Designing a nanobody against a DUF2442 domain-containing protein

Carboxylates are comfortable in water, so a binder that covers them must replace the hydrogen bonds it takes away. This site on a bacterial DUF2442 domain-containing protein poses that problem, with several acidic side chains set among aromatic rings.

Target sequence: MYKIIDVKAADDYKLIVTFENGVIKEYDIKQKLNEWPFELLKNKAYFRAVKVDVGGYGISWNSDIDLSEYELWNNGKSISLA

Starting nanobody: AVQLQASGGGFVQPGGSLRLSCAASGFTSSIRSMGWFRQAPGKEREFVSAINWRSGSPYYADSVKGRFTISRDNSKNTVYLQMNSLRAEDTATYYCAASSRRFGPEEYVDYWGQGTQVTVSS

Predicted starting complex, target first:
């Protein structure tokens, strides 16, 4: 398992997730925004408040809204930062 | 109080599949995550998989990623672990666990079920 060391909210409901092995993934959350509890993230200020969970096993916005490193790794797209 | 009833263990050959179920009863409205741990003889209990009850987000130990799939049925207060491509090293007693918190350290587990034996041998 590669732990998450950083997450940033980007435009167009994308997340930029940095893993401890140096891989950076772009994850598009738009497909989840039509389902509770993720629909609350349509508020962009709330979406931007994402944080890495202690231990790096996932990211969260509150006690109900989280994504695991497994989801972000498998369904994110590898990117390179210029 | 919450009671957990695990089932679905058994004997299977390497490469085979099993599906574990764990049904919760009692004060189940307090549950925020459920999952599975396992313990082989002479070893420490280790995390296998968990699912957050509200988000549905699944978590897996590295040793089972790609082979095991956790799922939930909220209407039955039940979590399932589909175990595919089983190996001898998966032989263990599997324990269902539940917590009033989202997935986190083992110390967050509030309730443990009875174990169900999984044996993978040719």
């Amino acid at each position: 398992m590669y732990k998450i060391i950083d997450v940033k909210a980007a435009d167009d409901y994308k997340l930029i997730v940095t893993f401890e092995n140096g891989v950076i993934k772009e994850y598009d959350i738009k497909q989840k925004l039509n389902e509770w509890p993720f629909e609350l993230l349509k508020n962009k200020a709330y979406f931007r408040a994402v944080k890495v969970d202690v231990g790096g096993y996932g990211i969260s916005w509150n006690s109900d809204i989280d994504l695991s490193e497994y989801e972000l790794w498998n369904n994110g797209k590898s990117i390179s930062l210029a | 109080a919450v009671q957990l009833q695990a089932s679905g263990g058994g004997f299977v050959q390497p490469g085979g599949s099993l599906r574990l179920s764990c049904a919760a009863s009692g004060f189940t409205s307090s549950i925020r995550s459920m999952g599975w741990f396992r313990q082989a003889p002479g070893k420490e209990r280790e995390f296998v998989s968990a699912i957050n009850w509200r988000s549905g987000s699944p978590y897996y130990a590295d040793s089972v990623k790609g082979r095991f799939t956790i799922s939930r049925d909220n209407s039955k207060n039940t979590v399932y672990l589909q175990m595919n491509s089983l190996r001898a090293e998966d032989t263990a007693t599997y324990y269902c666990a539940a917590s009033s918190r989202r997935f986190g350290p083992e110390e967050y587990v509030d309730y443990w079920g009875q174990g169900t034996q999984v044996t993978v041998s040719s």

All structures and binding effects described here are predicted by computation, and none is an experimental observation. Numbering is sequential along each chain, not by an antibody scheme.

At the start, the binder's CDR2 loop gathers around target Asp66, while CDR3 reaches target Asp53 and Tyr57. Every substitution is in the binder, and each mutant is built from and compared with the reference, the best design so far.

What happens with p.Ser57Val and p.Pro58Leu in CDR2, plus p.Phe103Ile and p.Gly104Glu in CDR3?

Result: The mutant ranks far lower, and cannot be placed reliably on the target. Binder Ser57 hydrogen-bonds to the backbone and side chain of target Asp66, and binder Phe103 rests against target Tyr57. Removing that hydroxyl and that ring could both hurt, though neither loss is isolated.

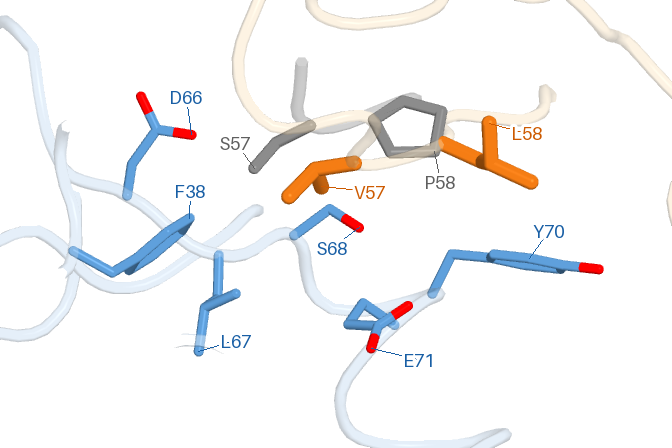
Substitutions p.Ser57Val and p.Pro58Leu near target Asp66 and Ser68, with old side chains gray, new ones orange and target residues blue. In every panel, a dashed line is a polar contact in that particular model; the text counts only contacts that most of the models share.

How do p.Arg54Asn, p.Ser57Tyr and p.Pro58Gln, all in CDR2, fare?

Result: Computed binding goes down sharply, with no dependable pose. Asparagine cannot keep the arginine's salt bridge to target Asp64, and tyrosine may be too bulky for the serine's place beside target Asp66.

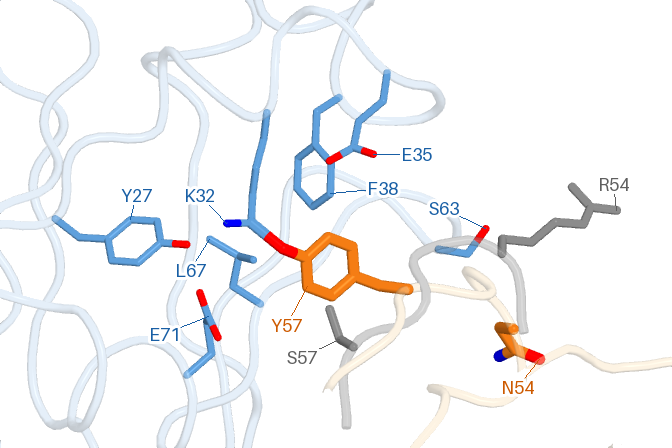
Substitutions p.Ser57Tyr and p.Arg54Asn, with target Phe38, Ser63 and Leu67.

What about p.Tyr59Met in CDR2 with p.Arg102Asn in CDR3?

Result: The calculation strongly disfavors the pair and leaves its placement uncertain. In the reference, Tyr59 hydrogen-bonds to target Asp66, and Arg102 forms a salt bridge with target Asp53. Taking away the hydroxyl and the charge probably leaves both carboxylates less well partnered.

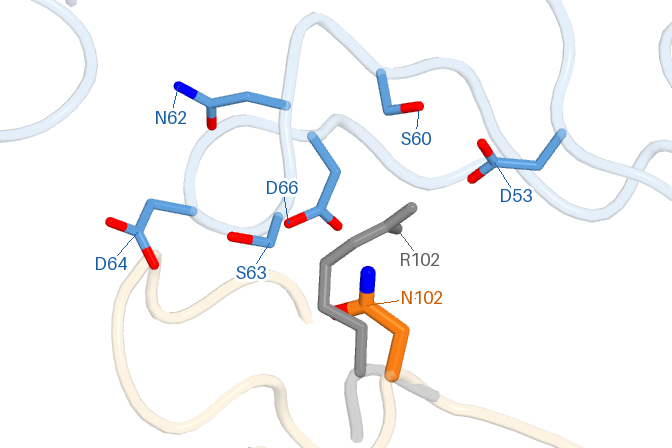
Substitution p.Arg102Asn, overlaid on the reference pose, near target Asp53 and Ser63.

What follows from p.Ser33Gln in CDR1, p.Arg54Tyr and p.Ser57Thr in CDR2, and p.Pro105Ser in CDR3?

Result: This mutant ranks far worse and has no trustworthy pose. Binder Ser33 and Pro105 make no lasting target contact, so suspicion falls on the CDR2 changes, which alter partners of target Asp64 and Asp66.

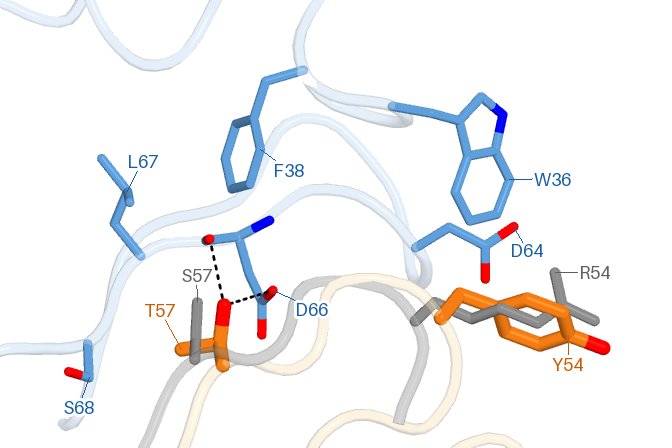
Substitutions p.Ser57Thr and p.Arg54Tyr, with target Trp36, Asp64 and Asp66.

How does p.Arg54Asn fare alongside p.Gly104Tyr?

Result: The modelled interface improves, and this mutant becomes the reference. Binder Asn54 still lies against target Trp36 and Asp64, with a hydrogen bond replacing the salt bridge. Where glycine only grazes target Tyr57, binder Tyr104 packs against it, a plausible source of the gain. Elsewhere, binder Arg102 gains a salt bridge to target Asp66, while binder Ser57 loses its bond to that carboxylate.

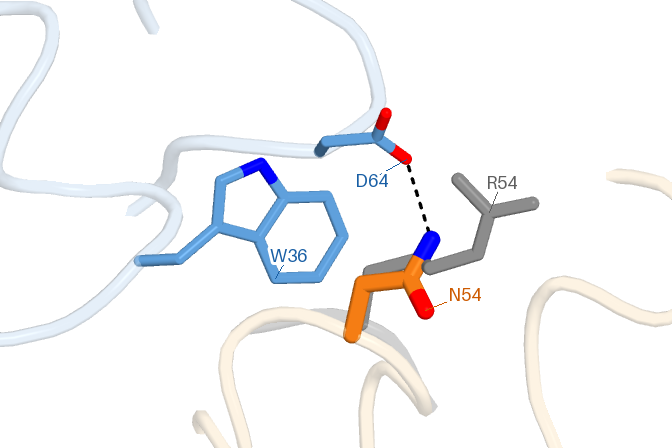
Substitution p.Arg54Asn beside target Trp36 and Asp64.

What do p.Ser57Asp and p.Arg102Leu do together?

Result: They rank far lower, without a reliable pose. Leucine cannot reproduce the arginine's salt bridges to target Asp53 and Asp66, and the new aspartate would sit near the latter. Charge repulsion is a reasonable inference.

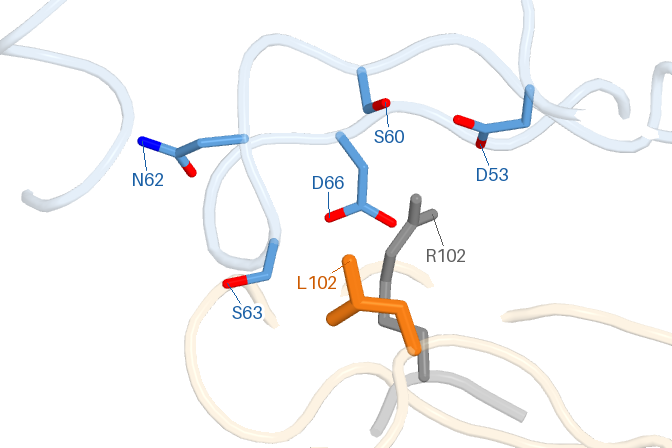
Substitution p.Arg102Leu, overlaid on the reference pose, near target Asp53 and Asp66.

What comes of p.Trp53Arg and p.Asn54Arg in CDR2, with p.Glu107Asp and p.Tyr108Ser in CDR3?

Result: Computed binding goes up, and all four are carried forward. Restored Arg54 regains its salt bridge to target Asp64 while lying against target Trp36. That is the most direct explanation, since the other three positions have no stable target contact before or after, but indirect effects remain possible. Binder Ser57 also recovers its bond to the target Asp66 side chain, and binder Arg102 gains one to target Ser60.

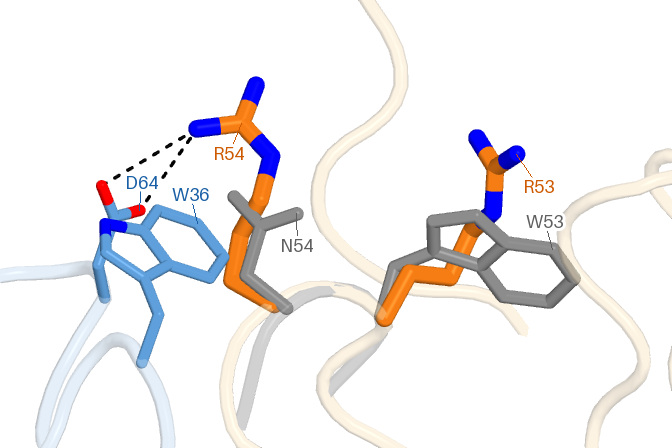
Substitutions p.Asn54Arg and p.Trp53Arg, with target Trp36 and Asp64.

How do p.Arg54Tyr and p.Ser57Thr perform as a pair?

Result: The modelled interface deteriorates greatly. Tyrosine keeps the packing against target Trp36 and Asp64 but forfeits the salt bridge. Threonine preserves the serine's hydrogen bonds and adds contact with target Leu67 and Ser68, so position 54 looks the likelier cause.

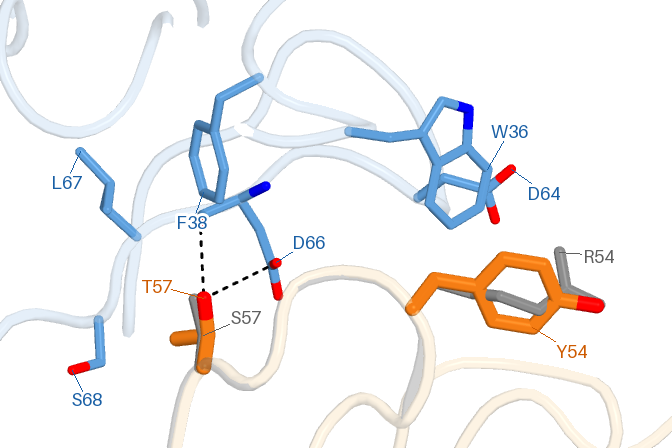
Substitutions p.Ser57Thr and p.Arg54Tyr among target Trp36, Asp64, Leu67 and Ser68.

What is the effect of p.Ser57Met with p.Tyr59Phe?

Result: The mutant ranks far worse. Both positions lose their hydroxyls and their hydrogen bonds to target Asp66. Methionine instead meets target Phe38, Leu67 and Glu71, and the binder shifts. The new packing apparently cannot repay the lost polar contacts.

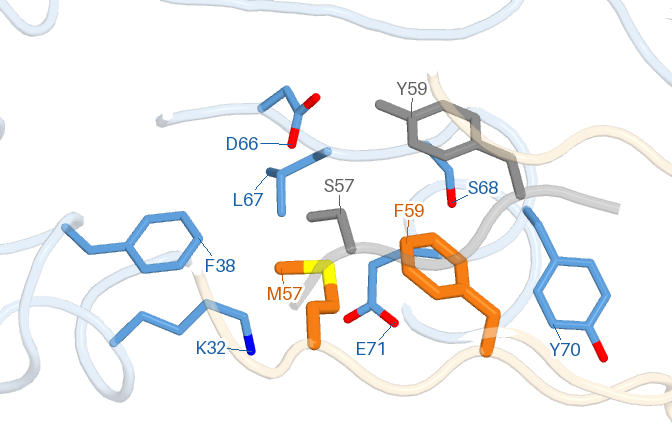
Substitutions p.Ser57Met and p.Tyr59Phe near target Phe38, Asp66, Leu67 and Glu71.

And if p.Tyr59Phe is combined with p.Arg102Lys?

Result: Computed binding drops steeply. Lysine retains the salt bridges to target Asp53 and Asp66, though not the contact with target Ser63. Phenylalanine still touches target Ser68 but cannot hydrogen-bond to Asp66. This points to the tyrosine hydroxyl, without clearing the lysine.

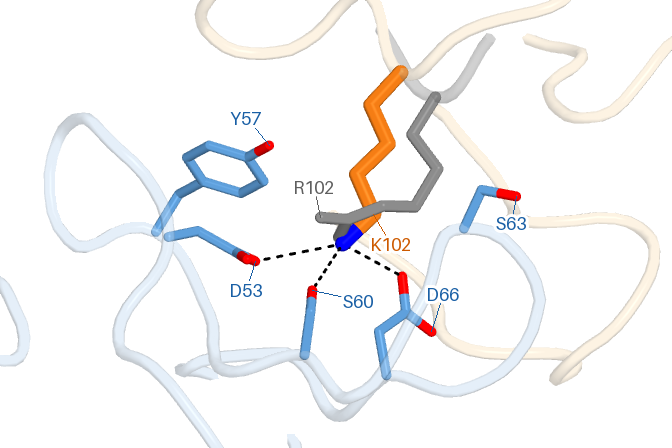
Substitution p.Arg102Lys among target Asp53, Ser60, Ser63 and Asp66.

Where do p.Arg53Trp, p.Arg54Tyr and p.Ser57Gly leave the design?

Result: It is heavily disfavored by the calculation. Binder Tyr54 touches target Trp36 but not Asp64, and glycine gives up the serine's bonds to target Asp66. Binder position 53 stays out of steady contact, so the loss probably lies at those two aspartates.

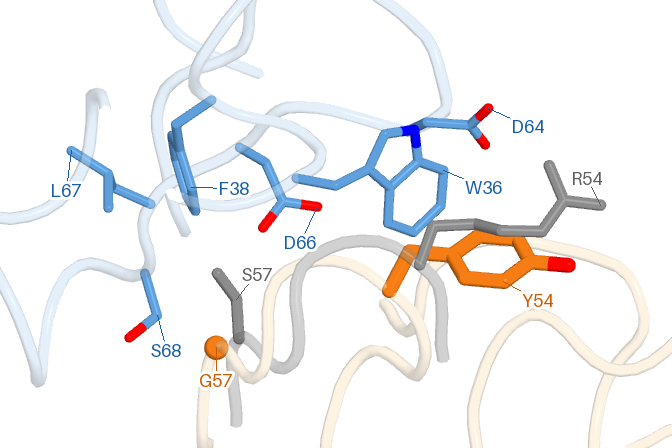
Substitutions p.Arg54Tyr and p.Ser57Gly, with target Trp36, Asp64 and Asp66.

What happens when p.Arg54Asn and p.Ser57Thr join p.Glu106Asp and p.Asp110Lys in CDR3?

Result: The mutant ranks lower. The salt bridge from position 54 to target Asp64 becomes a hydrogen bond, threonine keeps the bonds to target Asp66, and neither CDR3 position engages the target. The setback is milder than with tyrosine and threonine, suggesting that asparagine is the better stand-in for arginine.

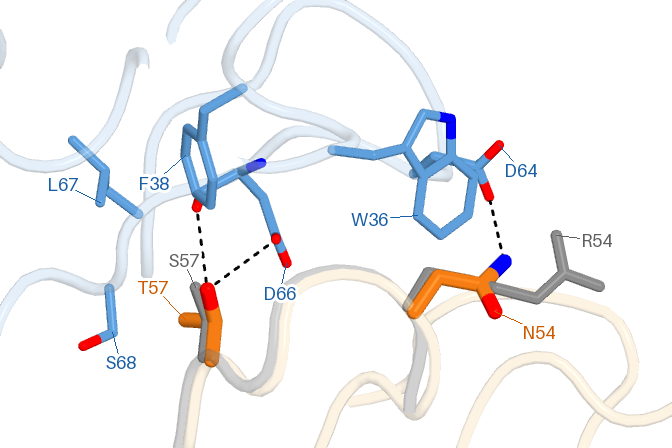
Substitutions p.Ser57Thr and p.Arg54Asn near target Trp36, Asp64 and Asp66.

How does p.Arg32Lys in CDR1 fare with p.Ser55Phe and p.Ser57Asp in CDR2 and p.Tyr104Phe in CDR3?

Result: The combination ranks much worse, and its pose is unresolved. In the reference, Arg32 pairs with target Asp64, while Ser55 touches target Phe38 and hydrogen-bonds to target Asp66. Crowding at position 55 and repulsion at 57 are both plausible.

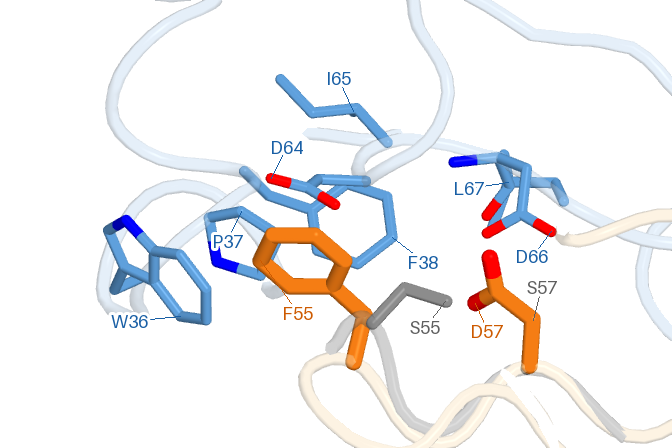
Substitutions p.Ser55Phe and p.Ser57Asp, overlaid on the reference pose, near target Phe38 and Asp66.

What do p.Asn52Ser and p.Ser55Phe do within CDR2?

Result: Computed binding falls a long way, and no convincing pose emerges. Binder Asn52 links the backbone of target Ser63 with target Asp66 through hydrogen bonds. Serine may be too short for that span, while phenylalanine removes another donor to the same carboxylate.

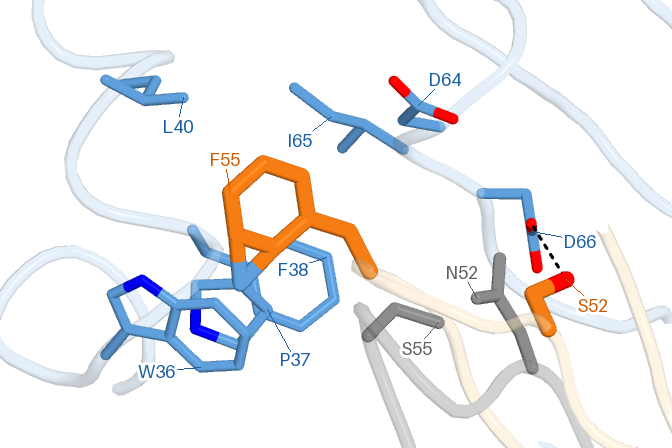
Substitutions p.Ser55Phe and p.Asn52Ser, with target Phe38, Asp64 and Asp66.

What about p.Arg32His, p.Asn52Leu, p.Ser55Arg and p.Tyr104Trp, spread over all three loops?

Result: The calculation strongly disfavors them and cannot settle the binder's position. Leucine lacks the asparagine's hydrogen-bonding amide, and arginine, despite its complementary charge, may not fit the serine's space by target Phe38 and Asp66. The four effects cannot be separated.

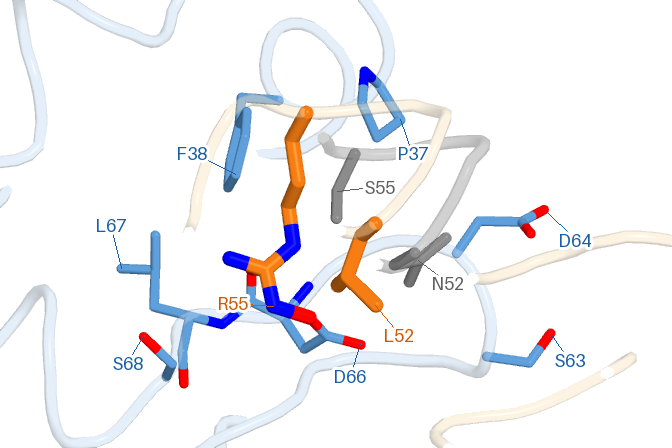
Substitutions p.Ser55Arg and p.Asn52Leu near target Phe38, Ser63 and Asp66.

What follows from p.Arg54Asn with p.Tyr104Gly, p.Asp107Glu and p.Ser108Arg?

Result: The modelled interface deteriorates. Asparagine again trades the salt bridge to target Asp64 for a hydrogen bond, and glycine abandons the packing against target Tyr57. Binder positions 107 and 108 have no steady contact, so the first two changes probably matter most.

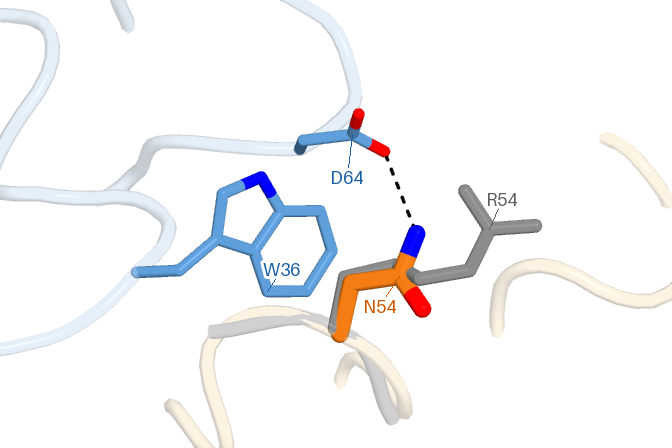
Substitution p.Arg54Asn, with target Trp36 and Asp64.

How do p.Pro105Ile, p.Glu106Asp and p.Asp110Glu, all in CDR3, fare?

Result: The mutant ranks higher and becomes the reference. Isoleucine packs against target Asp53, where proline has no lasting contact, and the two acidic replacements stay unengaged. Binder Ser55 gains a backbone-to-backbone hydrogen bond with target Asp64, although binder Ser57 and Arg102 lose bonds to the side chains of target Asp66 and Ser60, respectively. Added packing or a loop freed from proline may explain the gain.

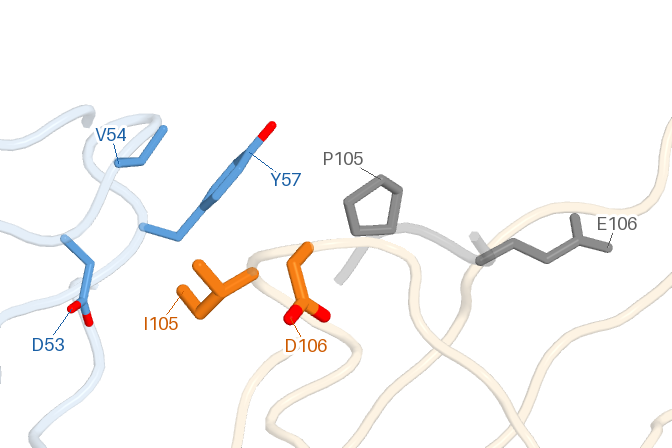
Substitutions p.Pro105Ile and p.Glu106Asp, with the old binder overlaid on the new pose, near target Asp53, Val54 and Tyr57.

What is the effect of p.Ser55Lys with p.Ile105Val?

Result: The pair ranks far lower, with no credible pose. Valine shortens the side chain that meets target Asp53. Lysine, like phenylalanine and arginine before it, may be too large for the serine's place by target Phe38, though none of these is tested alone.

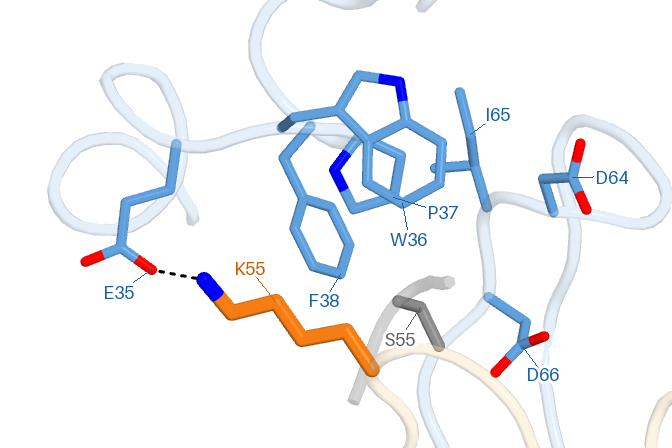
Substitution p.Ser55Lys near target Phe38, Asp64 and Asp66.

What comes of p.Arg54Tyr, p.Ser57Thr and p.Ile105Ser?

Result: Computed binding goes down markedly. Tyrosine loses the salt bridge to target Asp64, and serine loses the packing against target Asp53. Threonine adds a hydrogen bond to target Asp66 and contact with target Leu67 and Ser68, apparently too little to compensate.

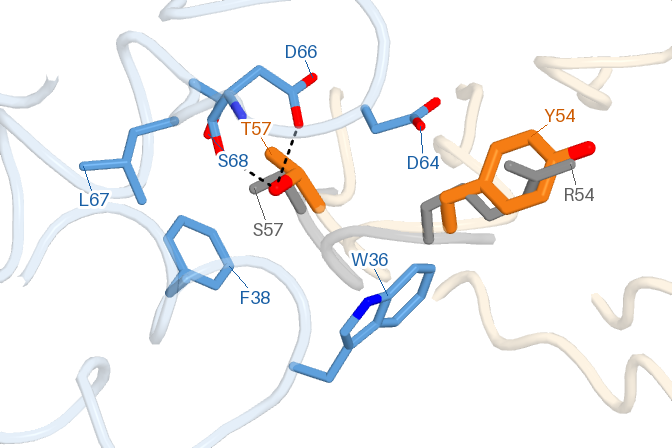
Substitutions p.Ser57Thr and p.Arg54Tyr beside target Asp64, Asp66, Leu67 and Ser68.

The best design overall ranks far higher than the start and has a confidently predicted interface. It carries p.Trp53Arg, p.Gly104Tyr, p.Pro105Ile, p.Glu106Asp, p.Glu107Asp, p.Tyr108Ser and p.Asp110Glu.

Final sequence: AVQLQASGGGFVQPGGSLRLSCAASGFTSSIRSMGWFRQAPGKEREFVSAINRRSGSPYYADSVKGRFTISRDNSKNTVYLQMNSLRAEDTATYYCAASSRRFYIDDSVEYWGQGTQVTVSS

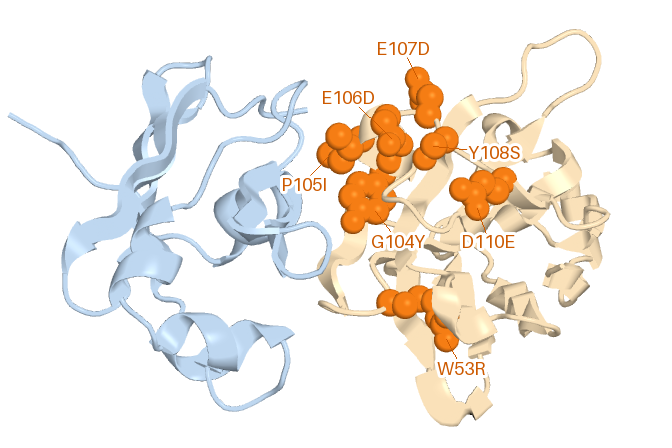
The whole final complex, with the target pale blue, the binder pale orange and side chains that differ from the start as orange spheres.

The predictions favor a binder that surrounds target Asp66 with hydrogen-bonding partners: an amide at position 52, small serines at 55 and 57, and tyrosines at 59 and 104. Tyr104 first appears packed against target Tyr57, but bonds to Asp66 in the final model. They also favor arginines at 32 and 54 for target Asp64, arginine at 102 for target Asp53 and Asp66, and a nonpolar side chain such as isoleucine at 105. Framework residues Tyr60, Asp62 and Lys65, never varied, complete the interface at target Met1, Glu69 and Tyr70.

Because substitutions always come in groups, individual preferences remain inferences. Within that limit, the predictions argue against bulk at binder positions 55 and 57, an acid at 57, tyrosine at 54, and losing the hydroxyl at 59 or the arginine at 102. They favor extra packing from CDR3 while the polar network around the target's aspartates stays largely intact.